The target was a YodC family protein from Acinetobacter.

Target sequence: MSDFEEGDVVYLKSGGPKMTITEIRDARNSCCEWFDQHDELKRGSFKNSTLTKINPRMSNGPNSGSSLNSGGMPTFNL

Starting minibinder sequence: SSEELELMSRRIIALLQNLVVAIKESDDEKDALEQVKSRAQVAKSMGFNKDMLKEHIRILIEQVKAQENPDKKVIKMLKKFIKRVDKEYAKS

Predicted complex (target, then binder):
Amino acid sequence: MSDFEEGDVVYLKSGGPKMTITEIRDARNSCCEWFDQHDELKRGSFKNSTLTKINPRMSNGPNSGSSLNSGGMPTFNL
Amino acid sequence: SSEELELMSRRIIALLQNLVVAIKESDDEKDALEQVKSRAQVAKSMGFNKDMLKEHIRILIEQVKAQENPDKKVIKMLKKFIKRVDKEYAKS
């Protein structure tokens, strides 16, 4: 029925952030991870029927793969 | 743009901090490797630049090593994470 796989990019059909399927839980449900409005990584389980691979945004923007120097050294909370 | 790079760096940092917590909370090495796999999938699917991601991982490893009591499990799994990133990004 569904062609969803781990690693797929999906969206809620109702609208929502770009998400990654990280686990196919069963025939009807998948685990997804995404970044919220605060750039924190979130995780949730969703019915496959609520998910779509179709990105509602225009997809033809340029992709840049060049090596870029980000400002400042990253700092981690250990 | 500069804003895009800053967002990408913030999200890489968030993903790596989440991964360190998941590694520390894992019950055994198999569970830890599953956490490593999941975050590599997220990083690739979100379009994180591979070189930028790997440089952040290397910096994190050095910061963990610099702690007074370095967590060897975390260091081991972060090194495995670098290898898993290469594997995931090689997929079409």

All structures and outcomes described here are computed predictions, and none was verified by measurement.

The first variant changed the binder's leucine 5 to glutamate and glutamine 17 to asparagine, which seemed to hurt predicted binding. In the starting design, the initial baseline, both sat on helix 1: Leu5 lay against target Leu68, while Gln17 touched target Phe76 and Asn77 and hydrogen-bonded to the Asn77 backbone. The variant could not be placed reliably on the target, and the loss could not be assigned to either mutation.

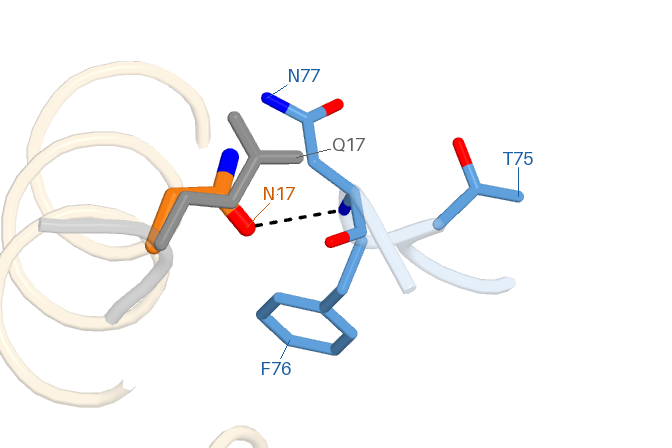
Glutamine 17 to asparagine, with the old side chain in gray, the new one in orange and target Thr75, Phe76 and Asn77 in blue. These views use one predicted model apiece and draw its polar contacts as dashes; the text counts only contacts that most of the models share.

When glutamine 17 to asparagine was introduced alone, binding was predicted to weaken sharply. Again no dependable complex emerged. Asparagine keeps the amide but is one methylene shorter, so in this background it may have struggled to reach the backbone of target Asn77.

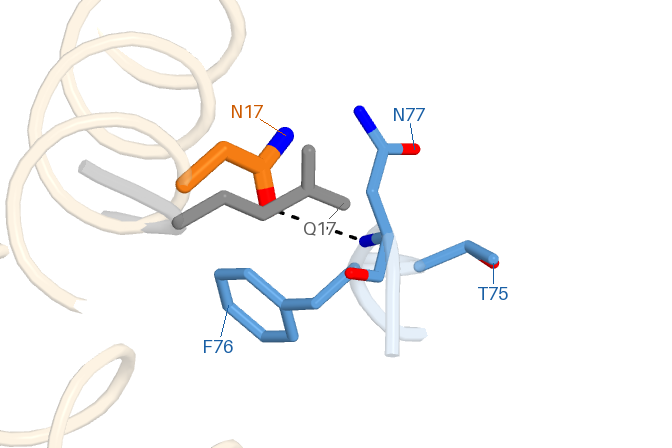
Glutamine 17 to asparagine, beside target Thr75, Phe76 and Asn77.

A variant carrying leucine 16 to valine and serine 45 to leucine was predicted to perform on a par with the baseline. Val16 kept helix 1 in contact with target Phe76. On helix 2, Leu45 gave up serine's hydrogen bond to target Thr20 and rested against target Glu6, Gly7 and Thr22. The binder shifted, gaining contacts such as a hydrogen bond from its Asn18 to target Arg43 and losing others, including the salt bridge from its Lys37 to target Glu6. These may have cancelled out, and neither mutation was kept.

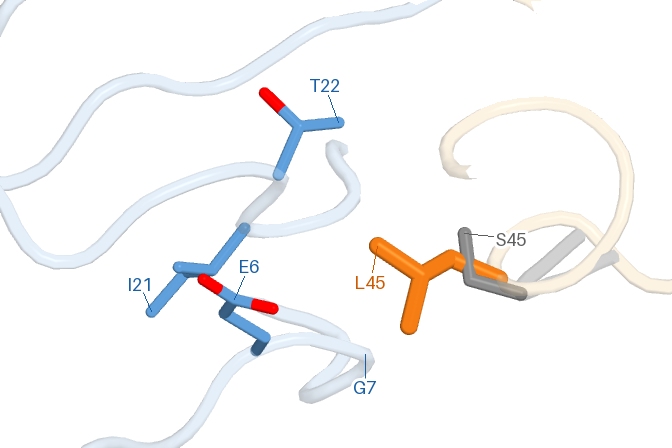
Serine 45 to leucine near target Glu6, Gly7, Ile21 and Thr22, with the old binder overlaid on the new pose.

Leucine 7 to arginine, on helix 1, came out as probably neutral for predicted affinity. Leu7 had only grazed target Asp39, whereas Arg7 formed a salt bridge with it. Binder Arg10 and Arg11 already paired with that carboxylate, so another positive charge may have had little to add. The baseline stayed unchanged.

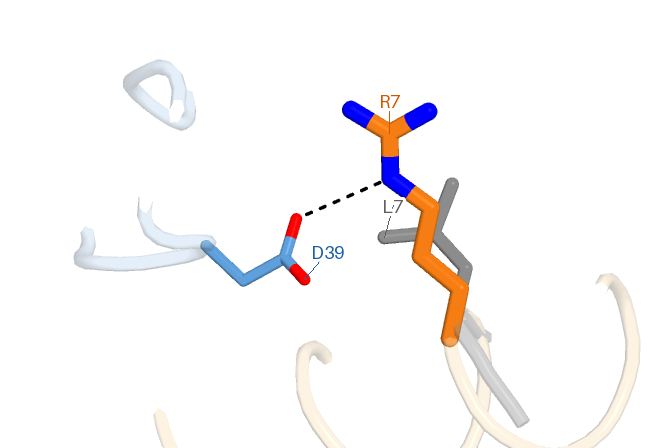
Leucine 7 to arginine, beside target Asp39.

Changing isoleucine 13 to glycine and glutamine 63 to tyrosine made the modelled binding worse. Ile13 on helix 1 had rested on target Pro74 and Phe76, and Gln63 on helix 3 had hydrogen-bonded to both their backbones. No reliable pose remained. Glycine removes packing surface and tends to destabilize helices, while tyrosine cannot reproduce an amide's hydrogen bonding, so either could have been responsible.

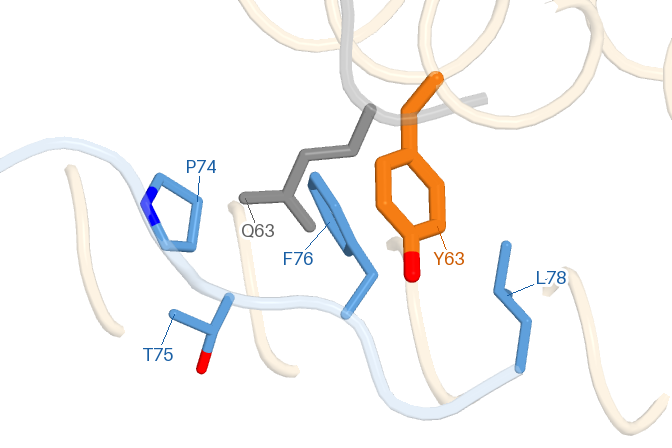
Glutamine 63 to tyrosine, with target Pro74, Thr75, Phe76 and Leu78.

Glutamate 29 to aspartate seemed not to matter for predicted binding and was not kept. Neither side chain made lasting contact with the target from this helix 2 position, and the charge was the same, which fits the neutral result.

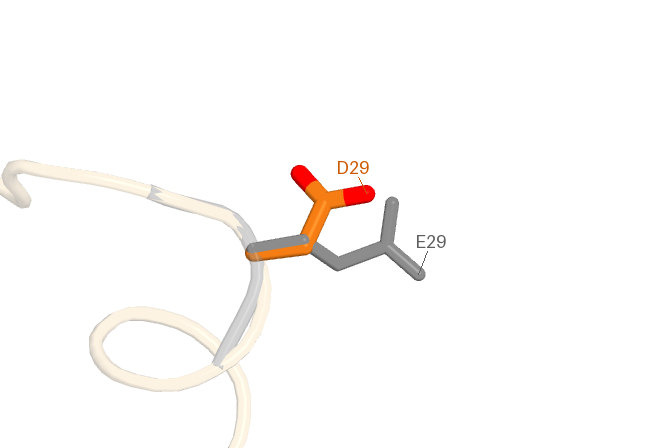
Glutamate 29 to aspartate, with the old binder overlaid on the new pose and no target residue near enough to draw.

With serine 45 mutated to histidine, binding was expected to weaken. Ser45 had nestled against target Thr20 and hydrogen-bonded to it, and the variant's placement was uncertain. Leucine had been tolerated here alongside Val16, so neither size nor the lost hydrogen bond is a complete explanation. The rigid, polar ring may have been harder to accommodate.

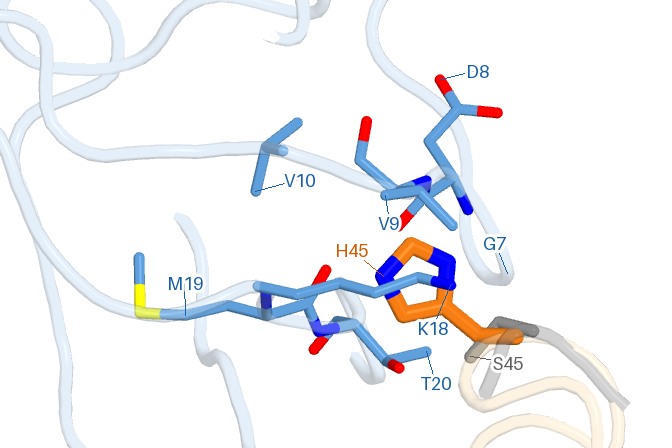
Serine 45 to histidine, overlaid on the earlier pose near target Gly7, Val9, Lys18, Met19 and Thr20.

The glutamine 35 to glutamate variant performed better than the baseline in the prediction. Gln35 on helix 2 had only brushed target Arg43, but the similarly sized Glu35 formed a salt bridge with it. Binder Arg39 also settled against target Glu33. Since Arg39 sat close to the like-charged target Arg43, the new carboxylate may have eased that repulsion too. This variant became the baseline.

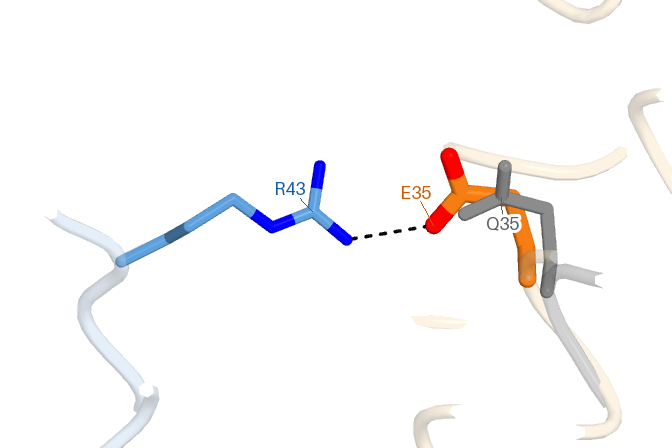
Glutamine 35 to glutamate, beside target Arg43.

Glutamine 17 to asparagine, tried with Glu35 in place, was flagged for a large predicted loss of affinity. This time Asn17 kept glutamine's contacts with target Phe76 and Asn77, including the backbone hydrogen bond, so reach alone was not the problem. Elsewhere, binder Arg39 stopped packing against target Glu33, and binder Gln63 lost its hydrogen bond to the target Phe76 backbone. Those indirect losses may have contributed, though they hardly explain so large a drop.

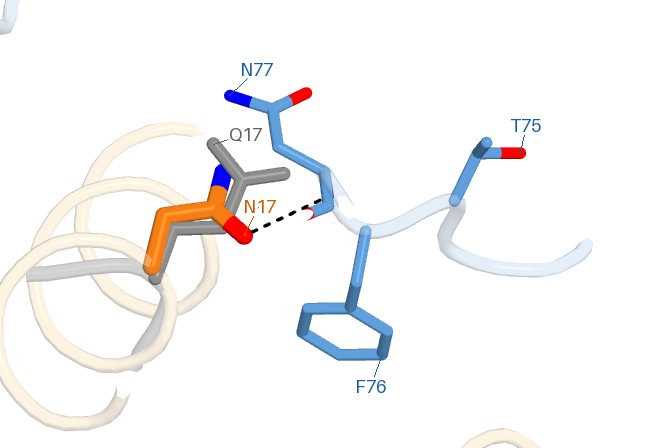
Glutamine 17 to asparagine, with target Thr75, Phe76 and Asn77.

Mutating arginine 11 to phenylalanine made the computed binding far worse and left no trustworthy pose. Arg11 on helix 1 had done two jobs, lying against target Phe35 and forming a salt bridge with target Asp39. An aromatic ring might supply packing, but it cannot pair with a carboxylate, which suggests that the charge or flexibility mattered.

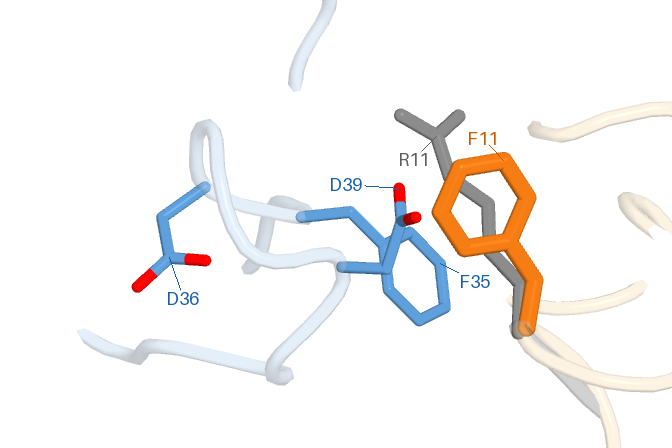
Arginine 11 to phenylalanine, overlaid on the earlier pose near target Phe35, Asp36 and Asp39.

Glutamine 17 to asparagine together with arginine 39 to lysine seemed to help predicted binding. On helix 2, Lys39 kept the salt bridge to target Glu33 and picked up contact with target Leu41, although it remained near target Arg43. Binder Gln41 gained packing against target Glu6 and Gly7, and Asn17 held glutamine's contacts. Against that, binder Gln63 again lost its bond to the target Phe76 backbone, and binder Glu35 came near the like-charged target Glu33.

Asn17 alone had fared badly on this same baseline, so lysine made the difference, perhaps because its slimmer tip fitted better among the charges. Lys39 was never tried without Asn17, and both were carried forward.

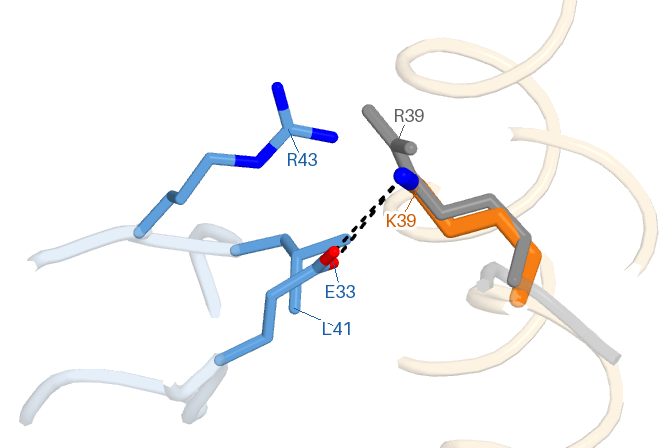
Arginine 39 to lysine, with target Glu33, Leu41 and Arg43.

When leucine 7 to arginine was introduced into this new baseline, binding was predicted to stay about the same. A glancing contact with target Asp39 again became a salt bridge without evident benefit, and Leu7 stayed.

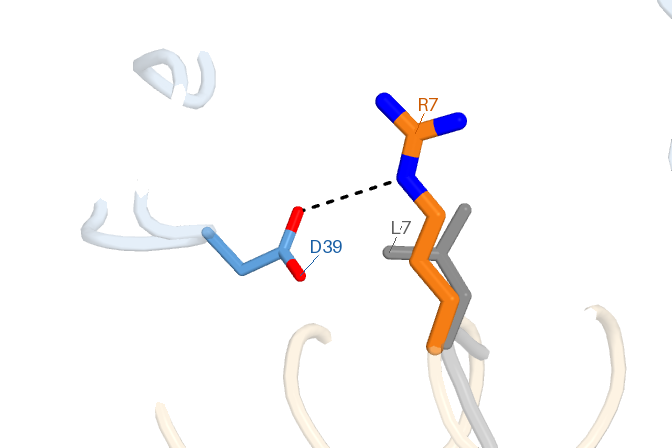
Leucine 7 to arginine, next to target Asp39.

The valine 42 to threonine variant was predicted to perform far worse than the baseline. Val42 on helix 2 had sat against Thr20, Glu33 and Phe35 on the target's strands, and the variant had no convincing placement. Threonine has nearly the same shape but swaps a methyl for a hydroxyl, so the likely cost was burying a polar group without a partner.

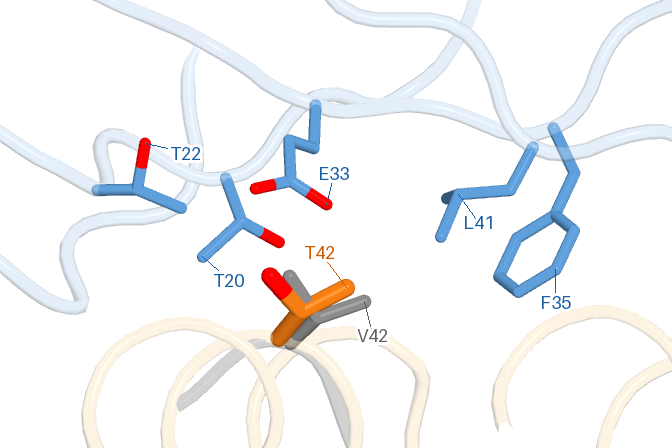
Valine 42 to threonine, overlaid on the earlier pose near target Thr20, Thr22, Glu33, Phe35 and Leu41.

Valine 42 to histidine came back with a large predicted loss of affinity. It too gave no reliable complex. Histidine is both larger and more polar than valine, which supports the inference that the patch around target Thr20 and Phe35 suits a compact, nonpolar side chain.

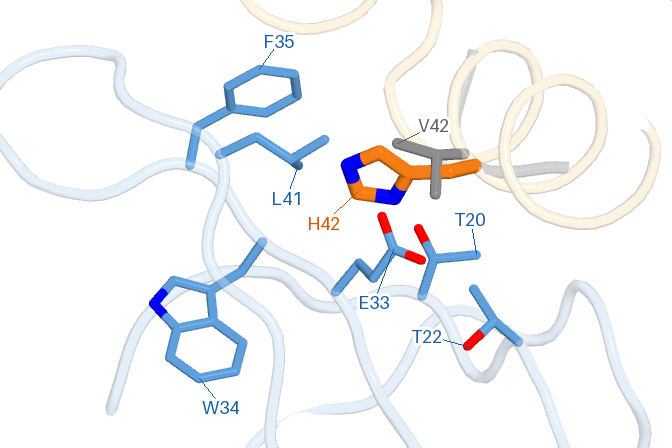
Valine 42 to histidine, overlaid on the earlier pose near target Thr20, Thr22, Glu33, Trp34, Phe35 and Leu41.

Changing lysine 39 to isoleucine and glutamine 63 to arginine made the modelled binding much worse, with no dependable pose. Isoleucine could not preserve the salt bridge to target Glu33. Arginine put a long, charged group where Gln63 had bonded to the target Pro74 backbone and leaned on target Phe76. Neither mutation was tried alone, so the blame could not be divided.

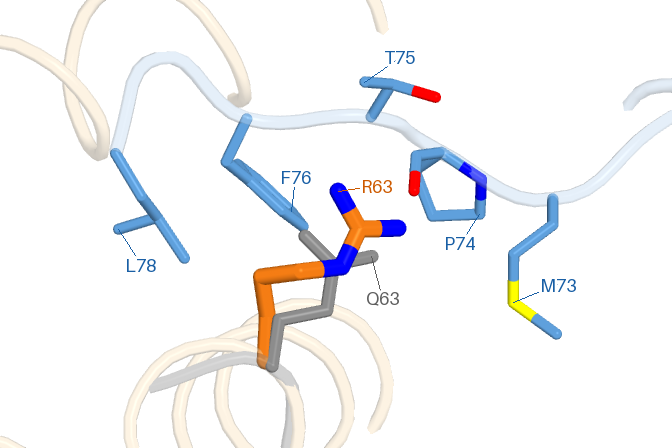
Glutamine 63 to arginine, overlaid on the earlier pose near target Met73, Pro74, Thr75, Phe76 and Leu78.

Isoleucine 59 to tryptophan, on helix 3, seemed to hurt predicted binding. Ile59 had touched target Met73 and Pro74, while Trp59 kept Met73 but traded Pro74 for Phe76. Binder Val42 also lost contact with target Phe35. The bulky ring may have fitted this target loop less well and nudged the rest of the interface.

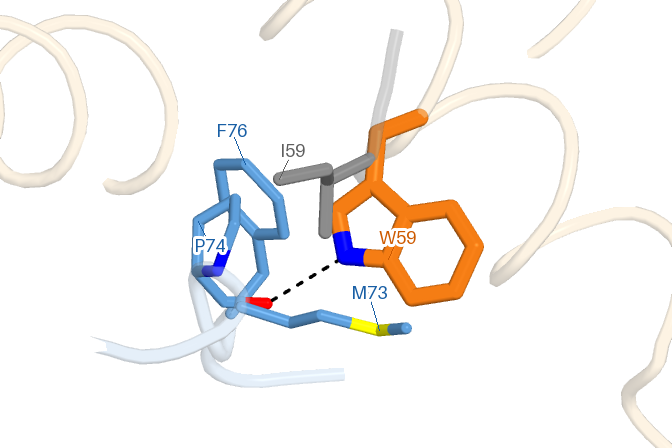
Isoleucine 59 to tryptophan, with target Met73, Pro74 and Phe76.

With glutamate 4 mutated to leucine, binding was expected to weaken greatly. Glu4 had no stable target contact, Leu4 only skimmed target Asn63, and binder Val42 lost its contact with target Phe35. These small changes do not explain the result. Glutamate often stabilizes the first turn of a helix, so an effect on helix 1 itself is possible.

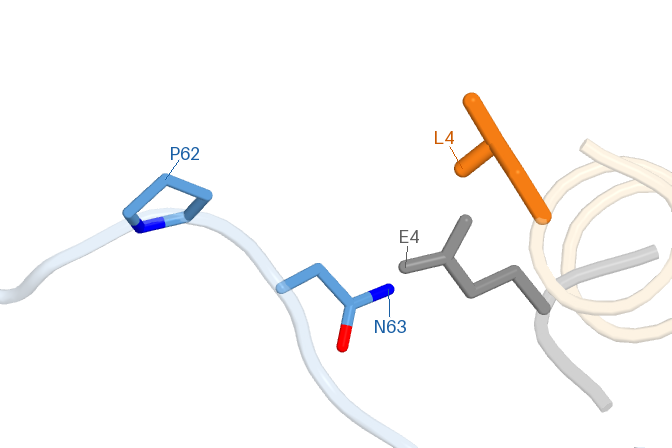
Glutamate 4 to leucine, beside target Pro62 and Asn63.

Mutating glutamine 41 to isoleucine made the predicted binding better. Gln41 on helix 2 had hydrogen-bonded to target Glu6 and lain against Glu6 and Gly7. Ile41 instead made light contact across target Glu6, Gly7, Thr20, Ile21 and Thr22. Binder Val42 lost touch with target Phe35, and a backbone hydrogen bond between binder Ser45 and target Lys18 disappeared. The contacts do not readily explain the gain, although a nonpolar side chain may be cheaper to shield from water there. Ile41 was kept.

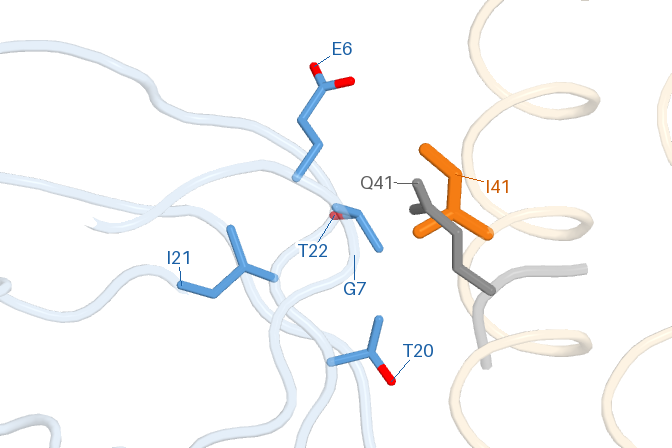
Glutamine 41 to isoleucine, with target Glu6, Gly7, Thr20, Ile21 and Thr22.

That variant was the best overall, with a confidently modelled interface and far better predicted binding than the start. It carried glutamine 17 to asparagine, glutamine 35 to glutamate, arginine 39 to lysine and glutamine 41 to isoleucine.

Final sequence: SSEELELMSRRIIALLNNLVVAIKESDDEKDALEEVKSKAIVAKSMGFNKDMLKEHIRILIEQVKAQENPDKKVIKMLKKFIKRVDKEYAKS

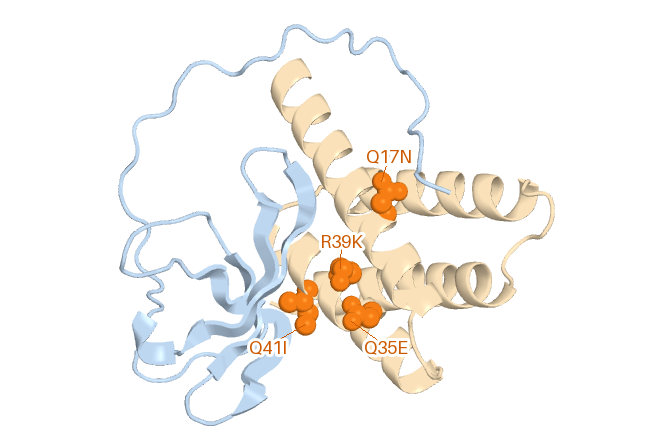
The whole final complex, with the target in pale blue, the binder in pale orange and the mutated side chains as orange spheres.

Taken together, the predictions favored a binder that covers both the target's strands and its loop from Met73 to Leu78. Against the strands, they favored a small nonpolar side chain at binder position 42, isoleucine at 41, and binder Leu15, Met46 and Phe48 around target Phe35. The loop was held by binder Ile13, Leu16, His56, Ile59, Leu60 and Val64, with amides at 17 and 63 bonding to the target backbone. Several of these positions were never varied, so their roles rest on modelled contacts alone.

The favored charges were complementary: binder Arg11 with target Asp39, binder Glu35 with target Arg43, and binder Lys39 with target Glu33. Binder Arg10 and Lys37 added bridges to target Asp39 and Glu6 respectively, whereas a further arginine at 7 brought no clear benefit.

On the binder, the predictions argued against polar residues at 42, phenylalanine at 11, histidine at 45, tryptophan at 59 and leucine at 4. Replacements for Ile13 and Gln63 also fared poorly, though only paired mutations tested them. Asparagine at 17 was favored only alongside Lys39, so the two are best carried together.